Biochemist: A phenylalanine lies on a strand of our target, a YcgL domain-containing protein, in a site that also offers aliphatic side chains, histidines and a lysine. The target's sequence is: MQREEIKTKQAQGASFDTHIIANPANPREWIVLLKKGAGTSFFLVDQQEQVESFADLNGLIEELRLLGIKGAEIHL

The binder is a nanobody, numbered sequentially along its chain, and starts as: QVQLVESGGGLVQAGGSLRLSCAASGFTGIIATMGWYRQAPGKQRELVAAIILGVVTEYADFVEGRFTISRGNAKNTVYLQMNSLSVEDTAVYYCATDEELVLGHPPDYWGQGTQVTVSS

Backbone model:
């Protein structure tokens, strides 16, 4: 799911359970999983539909705040 | 070659328990999800439970806390512990996996299925 889709769905009243997970391809980086209710899950992807990976956790958290995400679970 | 081997299905009385097992082999990449789906006669195949990247579990609403998905000690093995079974849980149960970090599509690989039959 791209950032604009996340913003649009939240403006429509959707909420996400947000998970921050170590990137299995590069364990020093982080990826974001968004879970909508009991149903479907989506990774945060870039404009090329590739899973976005973050090297800086502080930067990742600021991106989540800009998206209007109120909380997240981090898996070490 | 990718293989998914299910076991543990069978006949059980209502209120009983079963433990399903799935072992995956032949994967060359990362297994992003492992999970269980079921299909009852005349119904669509539906998600029962899944583990994403070994850490995030998902359950269908109808599970109602009765089933637990877990990883085995062996790599690429998952279990489904099914408790308090009812006749409505009668179905073929399929193990399924994805190798890619792209969700929101049907799983890439499926097992042959194991029959679970719950008698009253």
């Amino acid at each position: 799911m791209q950032r604009e889709e996340i913003k649009t769905k939240q403006a429509q009243g959707a909420s996400f359970d947000t998970h921050i997970i170590a990137n299995p391809a590069n364990p020093r980086e982080w990826i974001v999983l968004l879970k909508k209710g009991a149903g479907t899950s989506f990774f945060l992807v870039d404009q090329q539909e590739q899973v976005e990976s973050f090297a800086d956790l502080n930067g990742l958290i600021e991106e989540l705040r800009l998206l209007g995400i109120k909380g997240a679970e981090i898996h070490l | 070659q990718v293989q998914l081997v299910e076991s543990g299905g069978g006949l059980v009385q209502a209120g009983g328990s079963l433990r399903l097992s799935c072992a995956a082999s032949g994967f060359t990449g990362i297994i992003a999800t492992m999970g269980w789906y079921r299909q009852a006669p005349g119904k669509q195949r539906e998600l029962v439970a899944a583990i994403i990247l070994g850490v995030v579990t998902e359950y269908a609403d109808f599970v109602e806390g009765r089933f637990t998905i877990s990883r085995g000690n062996a790599k690429n093995t998952v279990y489904l512990q099914m408790n308090s079974l009812s006749v409505e849980d009668t179905a073929v149960y399929y193990c399924a996996t994805d190798e890619e970090l792209v969700l929101g599509h049907p799983p890439d690989y499926w097992g042959q299925g194991t029959q679970v039959t719950v008698s009253s």

Structural biologist: The structures, like every verdict on whether an edit strengthens binding, weakens it or leaves it alone, are computed rather than measured.

Biochemist: Take the nanobody's glutamate 58 to aspartate, in CDR2. Glu58 rests against the target's Lys35 and hydrogen-bonds to its Ser41.

Structural biologist: That is expected to enhance affinity, so this variant becomes the parent, the design on which further edits are made. Asp58 forms a salt bridge with the target's Lys35, touches Ala38, and trades the Ser41 bond for one to the Gly39 backbone. The shorter side chain probably places the charge better.

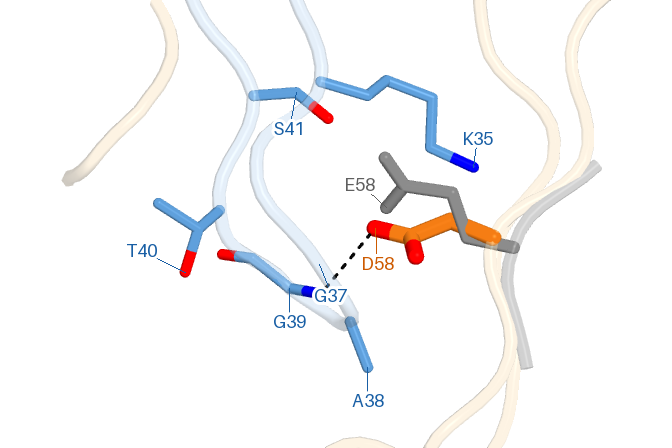
Glutamate 58 to aspartate near Lys35, Ala38, Gly39 and Ser41, with the old side chain gray, the new one orange and target residues blue. Only one of the repeated predictions is pictured each time, with dashes for its possible hydrogen bonds; the text follows the consensus of the predictions, so the two can differ.

Biochemist: What about leucine 53 to glycine with aspartate 98 to threonine? Leu53 in CDR2 covers the target's Ile21, Pro24 and Phe43, while Asp98 in CDR3 has no lasting contact.

Structural biologist: A large reduction in affinity is expected. Gly53 only grazes the target's Ile21 and Pro24, although the nanobody's Leu101 picks up target Pro24 and Ile31. Lost hydrophobic packing is the likely cause, but the edits aren't separated.

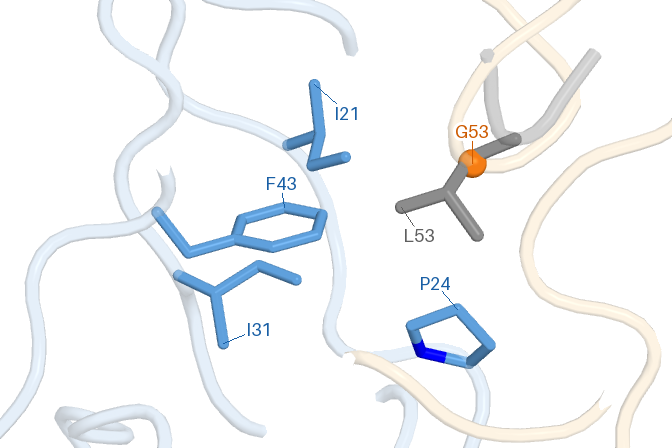
Leucine 53 to glycine, with target Ile21, Pro24, Ile31 and Phe43.

Biochemist: And leucine 53 to isoleucine, on that same patch, with isoleucine 30 to methionine? Ile30 in CDR1 touches the target's Pro24 and Ala25.

Structural biologist: The pair is expected to reduce affinity. Met30 loses the target's Ala25, while Ile53 keeps leucine's partners. Either the missing contact or isoleucine's different branching could be responsible.

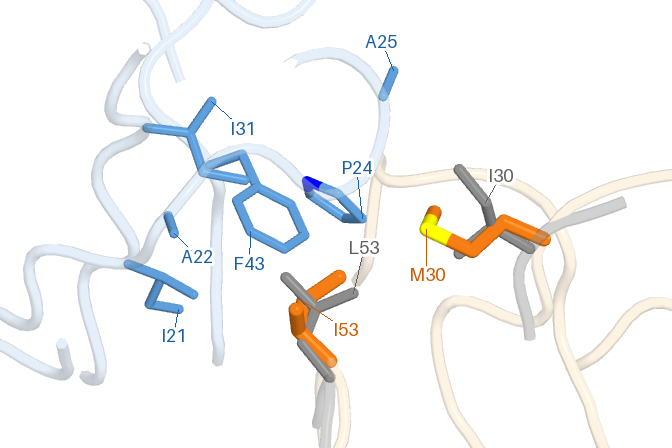
Leucine 53 to isoleucine and isoleucine 30 to methionine, beside target Ile21, Pro24, Ala25 and Phe43.

Biochemist: Suppose we combine leucine 53 to phenylalanine, valine 56 to isoleucine and aspartate 58 to threonine. That involves Leu53's patch, the salt bridge, and Val56's contacts with the target's His19, Leu33 and His75.

Structural biologist: Expected affinity falls sharply. The nanobody can't be placed reliably, so there are no new contacts to read. Crowding and the loss of charge are both plausible causes.

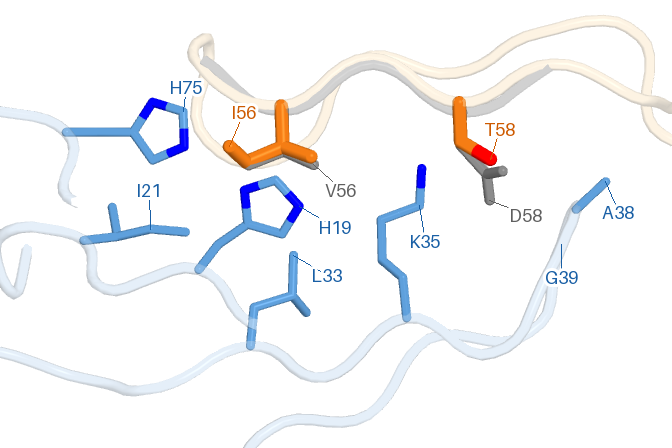
Aspartate 58 to threonine and valine 56 to isoleucine, overlaid on the parent's pose near target His19, Leu33, Lys35 and His75.

Biochemist: How does leucine 101 to tyrosine fare? In the parent, this CDR3 leucine meets the target's Phe43 and Val51.

Structural biologist: Predicted affinity is about unchanged, and the parent stays. Tyr101 keeps those partners, reaches the target's Pro24 and Ile31, and hydrogen-bonds to its Asn23. The nanobody's Leu103 also gains target Phe42. The extra contacts bring no evident benefit.

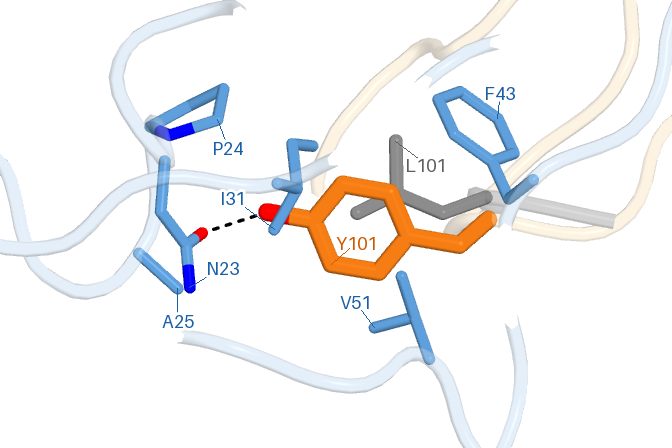
Leucine 101 to tyrosine among target Asn23, Pro24, Ile31, Phe43 and Val51.

Biochemist: And leucine 103 to tyrosine? Leu103 lies against the target's Ser41 and Phe43.

Structural biologist: This edit is expected to reduce affinity. Tyr103 merely brushes the target's Phe42 and Phe43, suggesting that the longer, flat ring can't settle where leucine does.

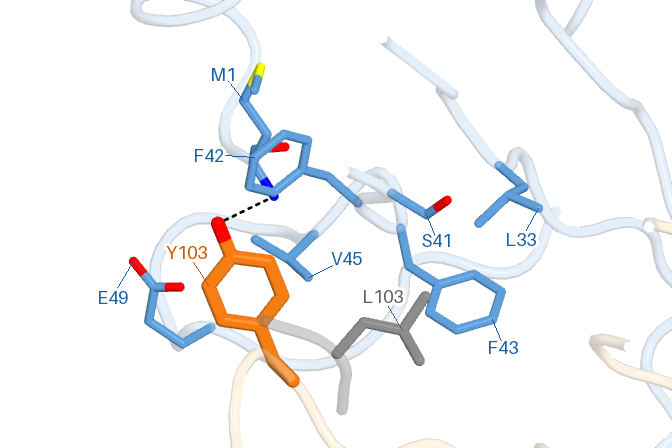
Leucine 103 to tyrosine, with target Ser41, Phe42 and Phe43.

Biochemist: Consider isoleucine 30 to leucine, isoleucine 52 to valine, threonine 57 to glycine and aspartate 58 to phenylalanine. On the target, Ile30 touches Pro24 and Ala25, Ile52 touches Leu33, and Lys35 receives both Thr57's backbone hydrogen bond and Asp58's salt bridge.

Structural biologist: Together they are expected to reduce affinity greatly, and no dependable binding arrangement emerges. Phenylalanine can't form the salt bridge and glycine may loosen CDR2, but no single edit can be blamed.

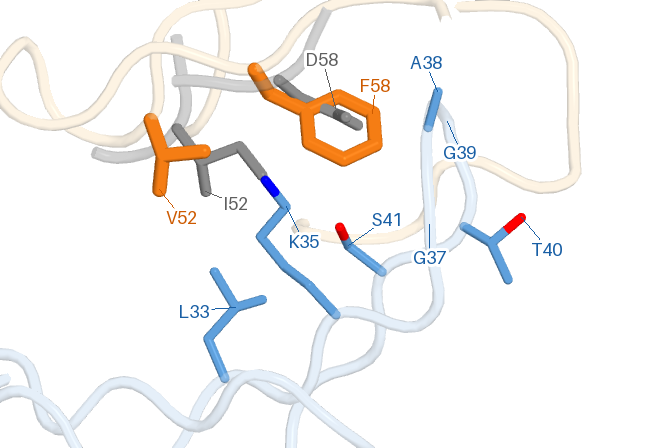
Aspartate 58 to phenylalanine and isoleucine 52 to valine, overlaid on the parent's pose near target Leu33, Lys35 and Gly39.

Biochemist: What of glutamate 100 to threonine with glycine 104 to aspartate, in CDR3? Glu100 has no stable partner, and Gly104 just skims the target's Ser41.

Structural biologist: Enhanced affinity is expected, and both edits enter the parent. Asp104 now leans on the target's Phe42. Ile30 slips off target Ala25, and Asp58 packs less against target Lys35 while keeping the salt bridge. The new contact may help, as may an altered loop shape.

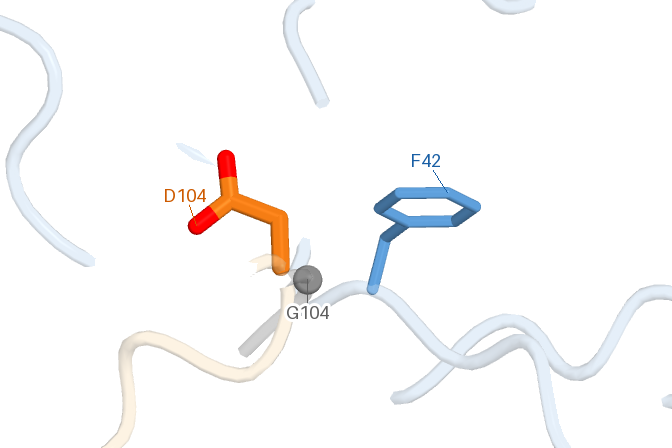
Glycine 104 to aspartate beside target Phe42.

Biochemist: Then aspartate 58 to glycine, leucine 101 to tryptophan and leucine 103 to phenylalanine? Asp58 holds the target's Lys35 and Gly39, and both leucines touch its Phe43.

Structural biologist: The prediction is much weaker binding, with no trustworthy placement. Glycine removes the carboxylate, and the bigger rings may crowd each other around the target's Phe43.

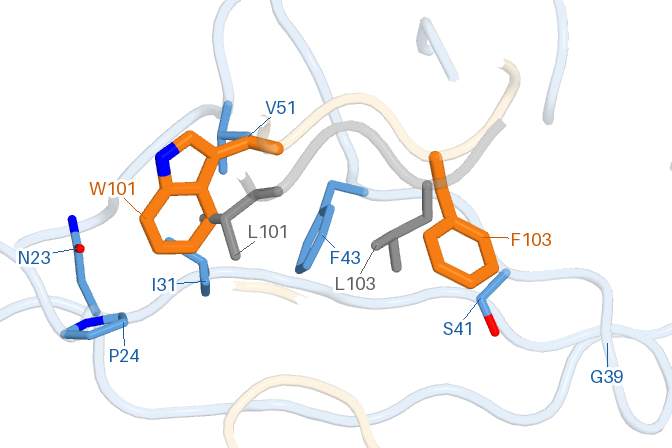
Leucine 101 to tryptophan and leucine 103 to phenylalanine, with target Ser41, Phe43 and Val51.

Biochemist: How about aspartate 58 to asparagine with tyrosine 59 to methionine? Asp58 has those same partners, and Tyr59 hardly reaches the target's Ala38.

Structural biologist: This variant is expected to reduce affinity steeply, and its position on the target is uncertain. Asparagine has aspartate's size without its charge, which points to the salt bridge, though Tyr59 might also support the loop.

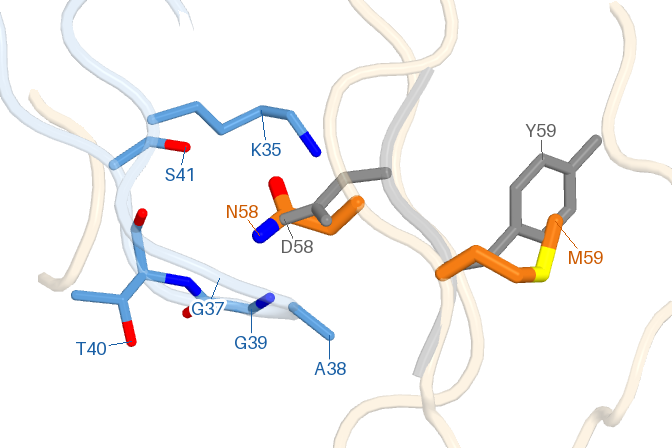
Aspartate 58 to asparagine and tyrosine 59 to methionine, overlaid on the parent's pose near target Lys35, Ala38 and Gly39.

Biochemist: Take valine 55 to glutamine, valine 56 to histidine, tyrosine 59 to methionine and leucine 101 to histidine. Between them, the valines cover the target's His19, Ile21, Leu33 and His75. Tyr59 grazes its Ala38, and Leu101 meets its Phe43 and Val51.

Structural biologist: Affinity is expected to drop a long way, and the modelled complex is too doubtful for assigning contacts. Polar side chains probably suit these largely hydrophobic surfaces poorly, since burying them means shedding water.

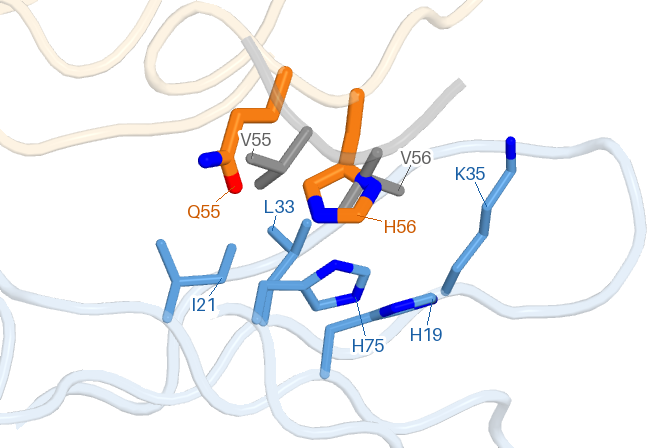
Valine 56 to histidine and valine 55 to glutamine, with target His19, Ile21, Leu33 and His75.

Biochemist: And isoleucine 30 to tyrosine with leucine 101 to lysine? Ile30 now touches the target's Pro24, and Leu101 its Phe43 and Val51.

Structural biologist: They are expected to reduce affinity markedly. Tyr30 contacts the target's Pro24 and Ala25 and hydrogen-bonds to the Pro24 backbone, but Lys101 scarcely reaches target Phe43. The nanobody's Leu103 loses that ring, while its Val102 gains target Phe42 and Phe43. A charge at 101 may disturb CDR3's hydrophobic packing.

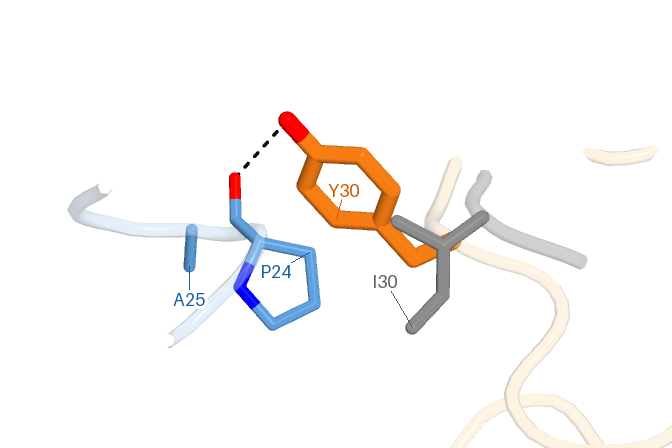
Isoleucine 30 to tyrosine beside target Pro24 and Ala25.

Biochemist: What does leucine 101 to tyrosine do on the current parent, where Leu101 still meets the target's Phe43 and Val51?

Structural biologist: Here it is expected to reduce affinity. Tyr101 keeps those partners without the additions seen earlier. The contacts don't explain the loss, though the edits at 100 and 104 may have changed how the loop holds the ring.

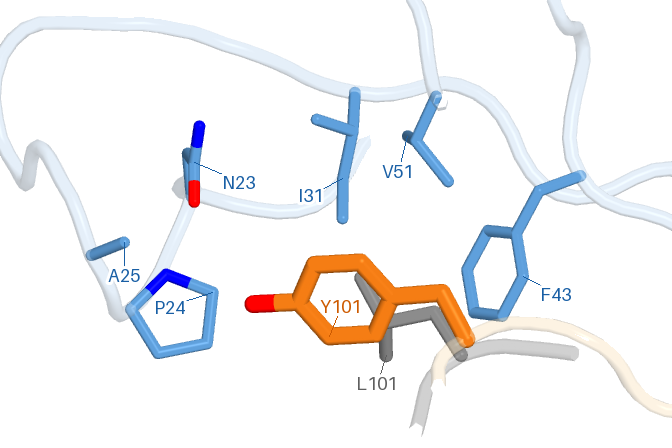
Leucine 101 to tyrosine, with target Asn23, Pro24, Phe43 and Val51.

Biochemist: What about valine 55 to leucine with aspartate 58 to serine? Val55 sits against the target's Ile21 and His75, and Asp58 bonds to its Lys35 and Gly39.

Structural biologist: A large loss of affinity is predicted, again without a credible placement. That fits a need for the acid at 58, although extra bulk at 55 could contribute.

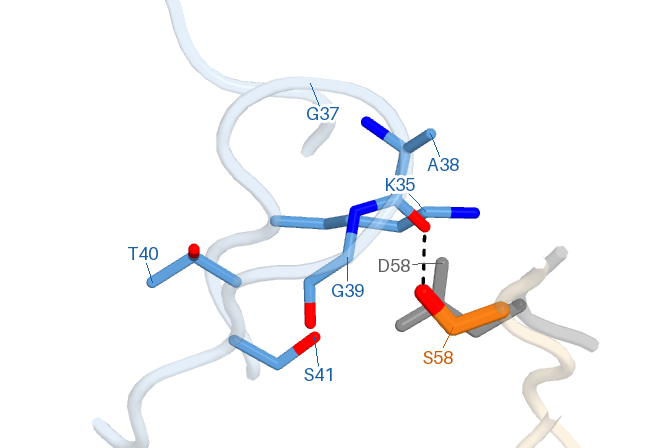
Aspartate 58 to serine near target Lys35, Ala38 and Gly39.

Biochemist: Suppose alanine 32 to isoleucine, in CDR1, comes with aspartate 98 to threonine and leucine 101 to tyrosine. Only Leu101 consistently touches the target, at Phe43 and Val51.

Structural biologist: The combination is expected to enhance affinity and becomes the parent. Ile32 reaches the target's Phe43, Tyr101 keeps leucine's partners, and Thr98 makes no lasting contact. Since Tyr101 alone is unfavorable on the same parent, the gain seems to need one or both of the others. Added packing from Ile32 is plausible but isn't isolated.

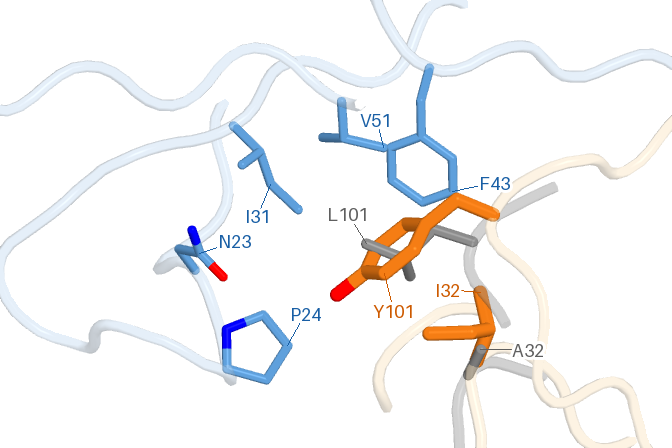
Leucine 101 to tyrosine and alanine 32 to isoleucine, with target Pro24, Phe43 and Val51.

Biochemist: And threonine 33 to arginine in CDR1, with glutamate 99 to threonine, valine 102 to arginine and histidine 105 to leucine in CDR3? None has a persistent target contact.

Structural biologist: Expected affinity rises, and all four are carried forward. The new residues make no persistent contacts either, so contacts don't explain it. A more positive charge or a shift in loop conformation might.

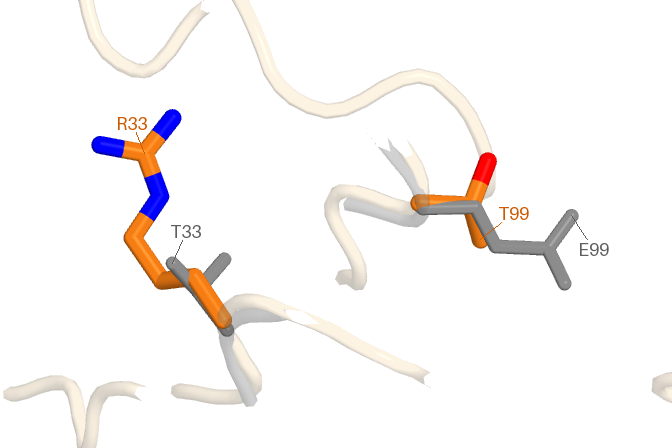
Threonine 33 to arginine and glutamate 99 to threonine, with no target residue near enough to draw.

Biochemist: How does isoleucine 30 to tyrosine fare alone? Ile30 still rests on the target's Pro24.

Structural biologist: It is expected to leave affinity much the same, so isoleucine stays. Tyr30 adds the target's Ala25 and a hydrogen bond to the Pro24 backbone, which perhaps only replaces a bond to water.

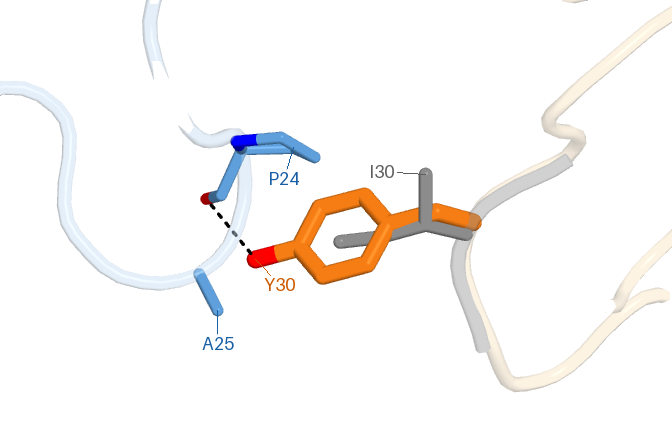
Isoleucine 30 to tyrosine, with target Pro24 and Ala25.

Biochemist: Which design comes out best overall?

Structural biologist: The current parent, which has a confidently modelled interface and is expected to bind far better than the start. It carries Ile32, Arg33, Asp58, Thr98, Thr99, Thr100, Tyr101, Arg102, Asp104 and Leu105, and reads: QVQLVESGGGLVQAGGSLRLSCAASGFTGIIIRMGWYRQAPGKQRELVAAIILGVVTDYADFVEGRFTISRGNAKNTVYLQMNSLSVEDTAVYYCATTTTYRLDLPPDYWGQGTQVTVSS

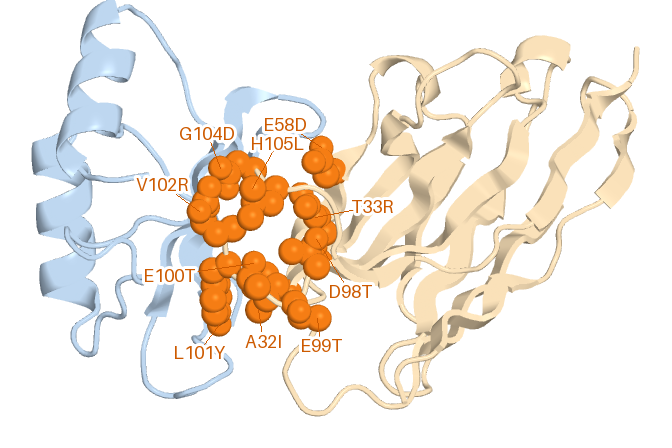
The whole final complex, with the target pale blue, the nanobody pale orange and side chains that differ from the start as orange spheres.

Biochemist: So what does this target want from a binder?

Structural biologist: The predictions favor broad hydrophobic cover with a well-placed acid. The target's Phe43 is surrounded by the nanobody's Ile32, Leu53, Tyr101 and Leu103, with Asp104 against the neighboring target Phe42. In CDR2, the aliphatic Ile52, Val55 and Val56 cover the target's His19, Ile21, Leu33 and His75, while Ile30 and Leu53 meet its Pro24. Opposite the target's Lys35, aspartate is favored over glutamate at 58.

They disfavor every variant lacking that acid, although each carries other edits too. With the same caveat, avoid glycine at 53, polar residues at 55 and 56, and lysine at 101. Tyrosine at 103 is disfavored on its own. Tyrosine at 30 or 101 can add contacts without raising predicted affinity, and the effect at 101 depends on the surrounding sequence.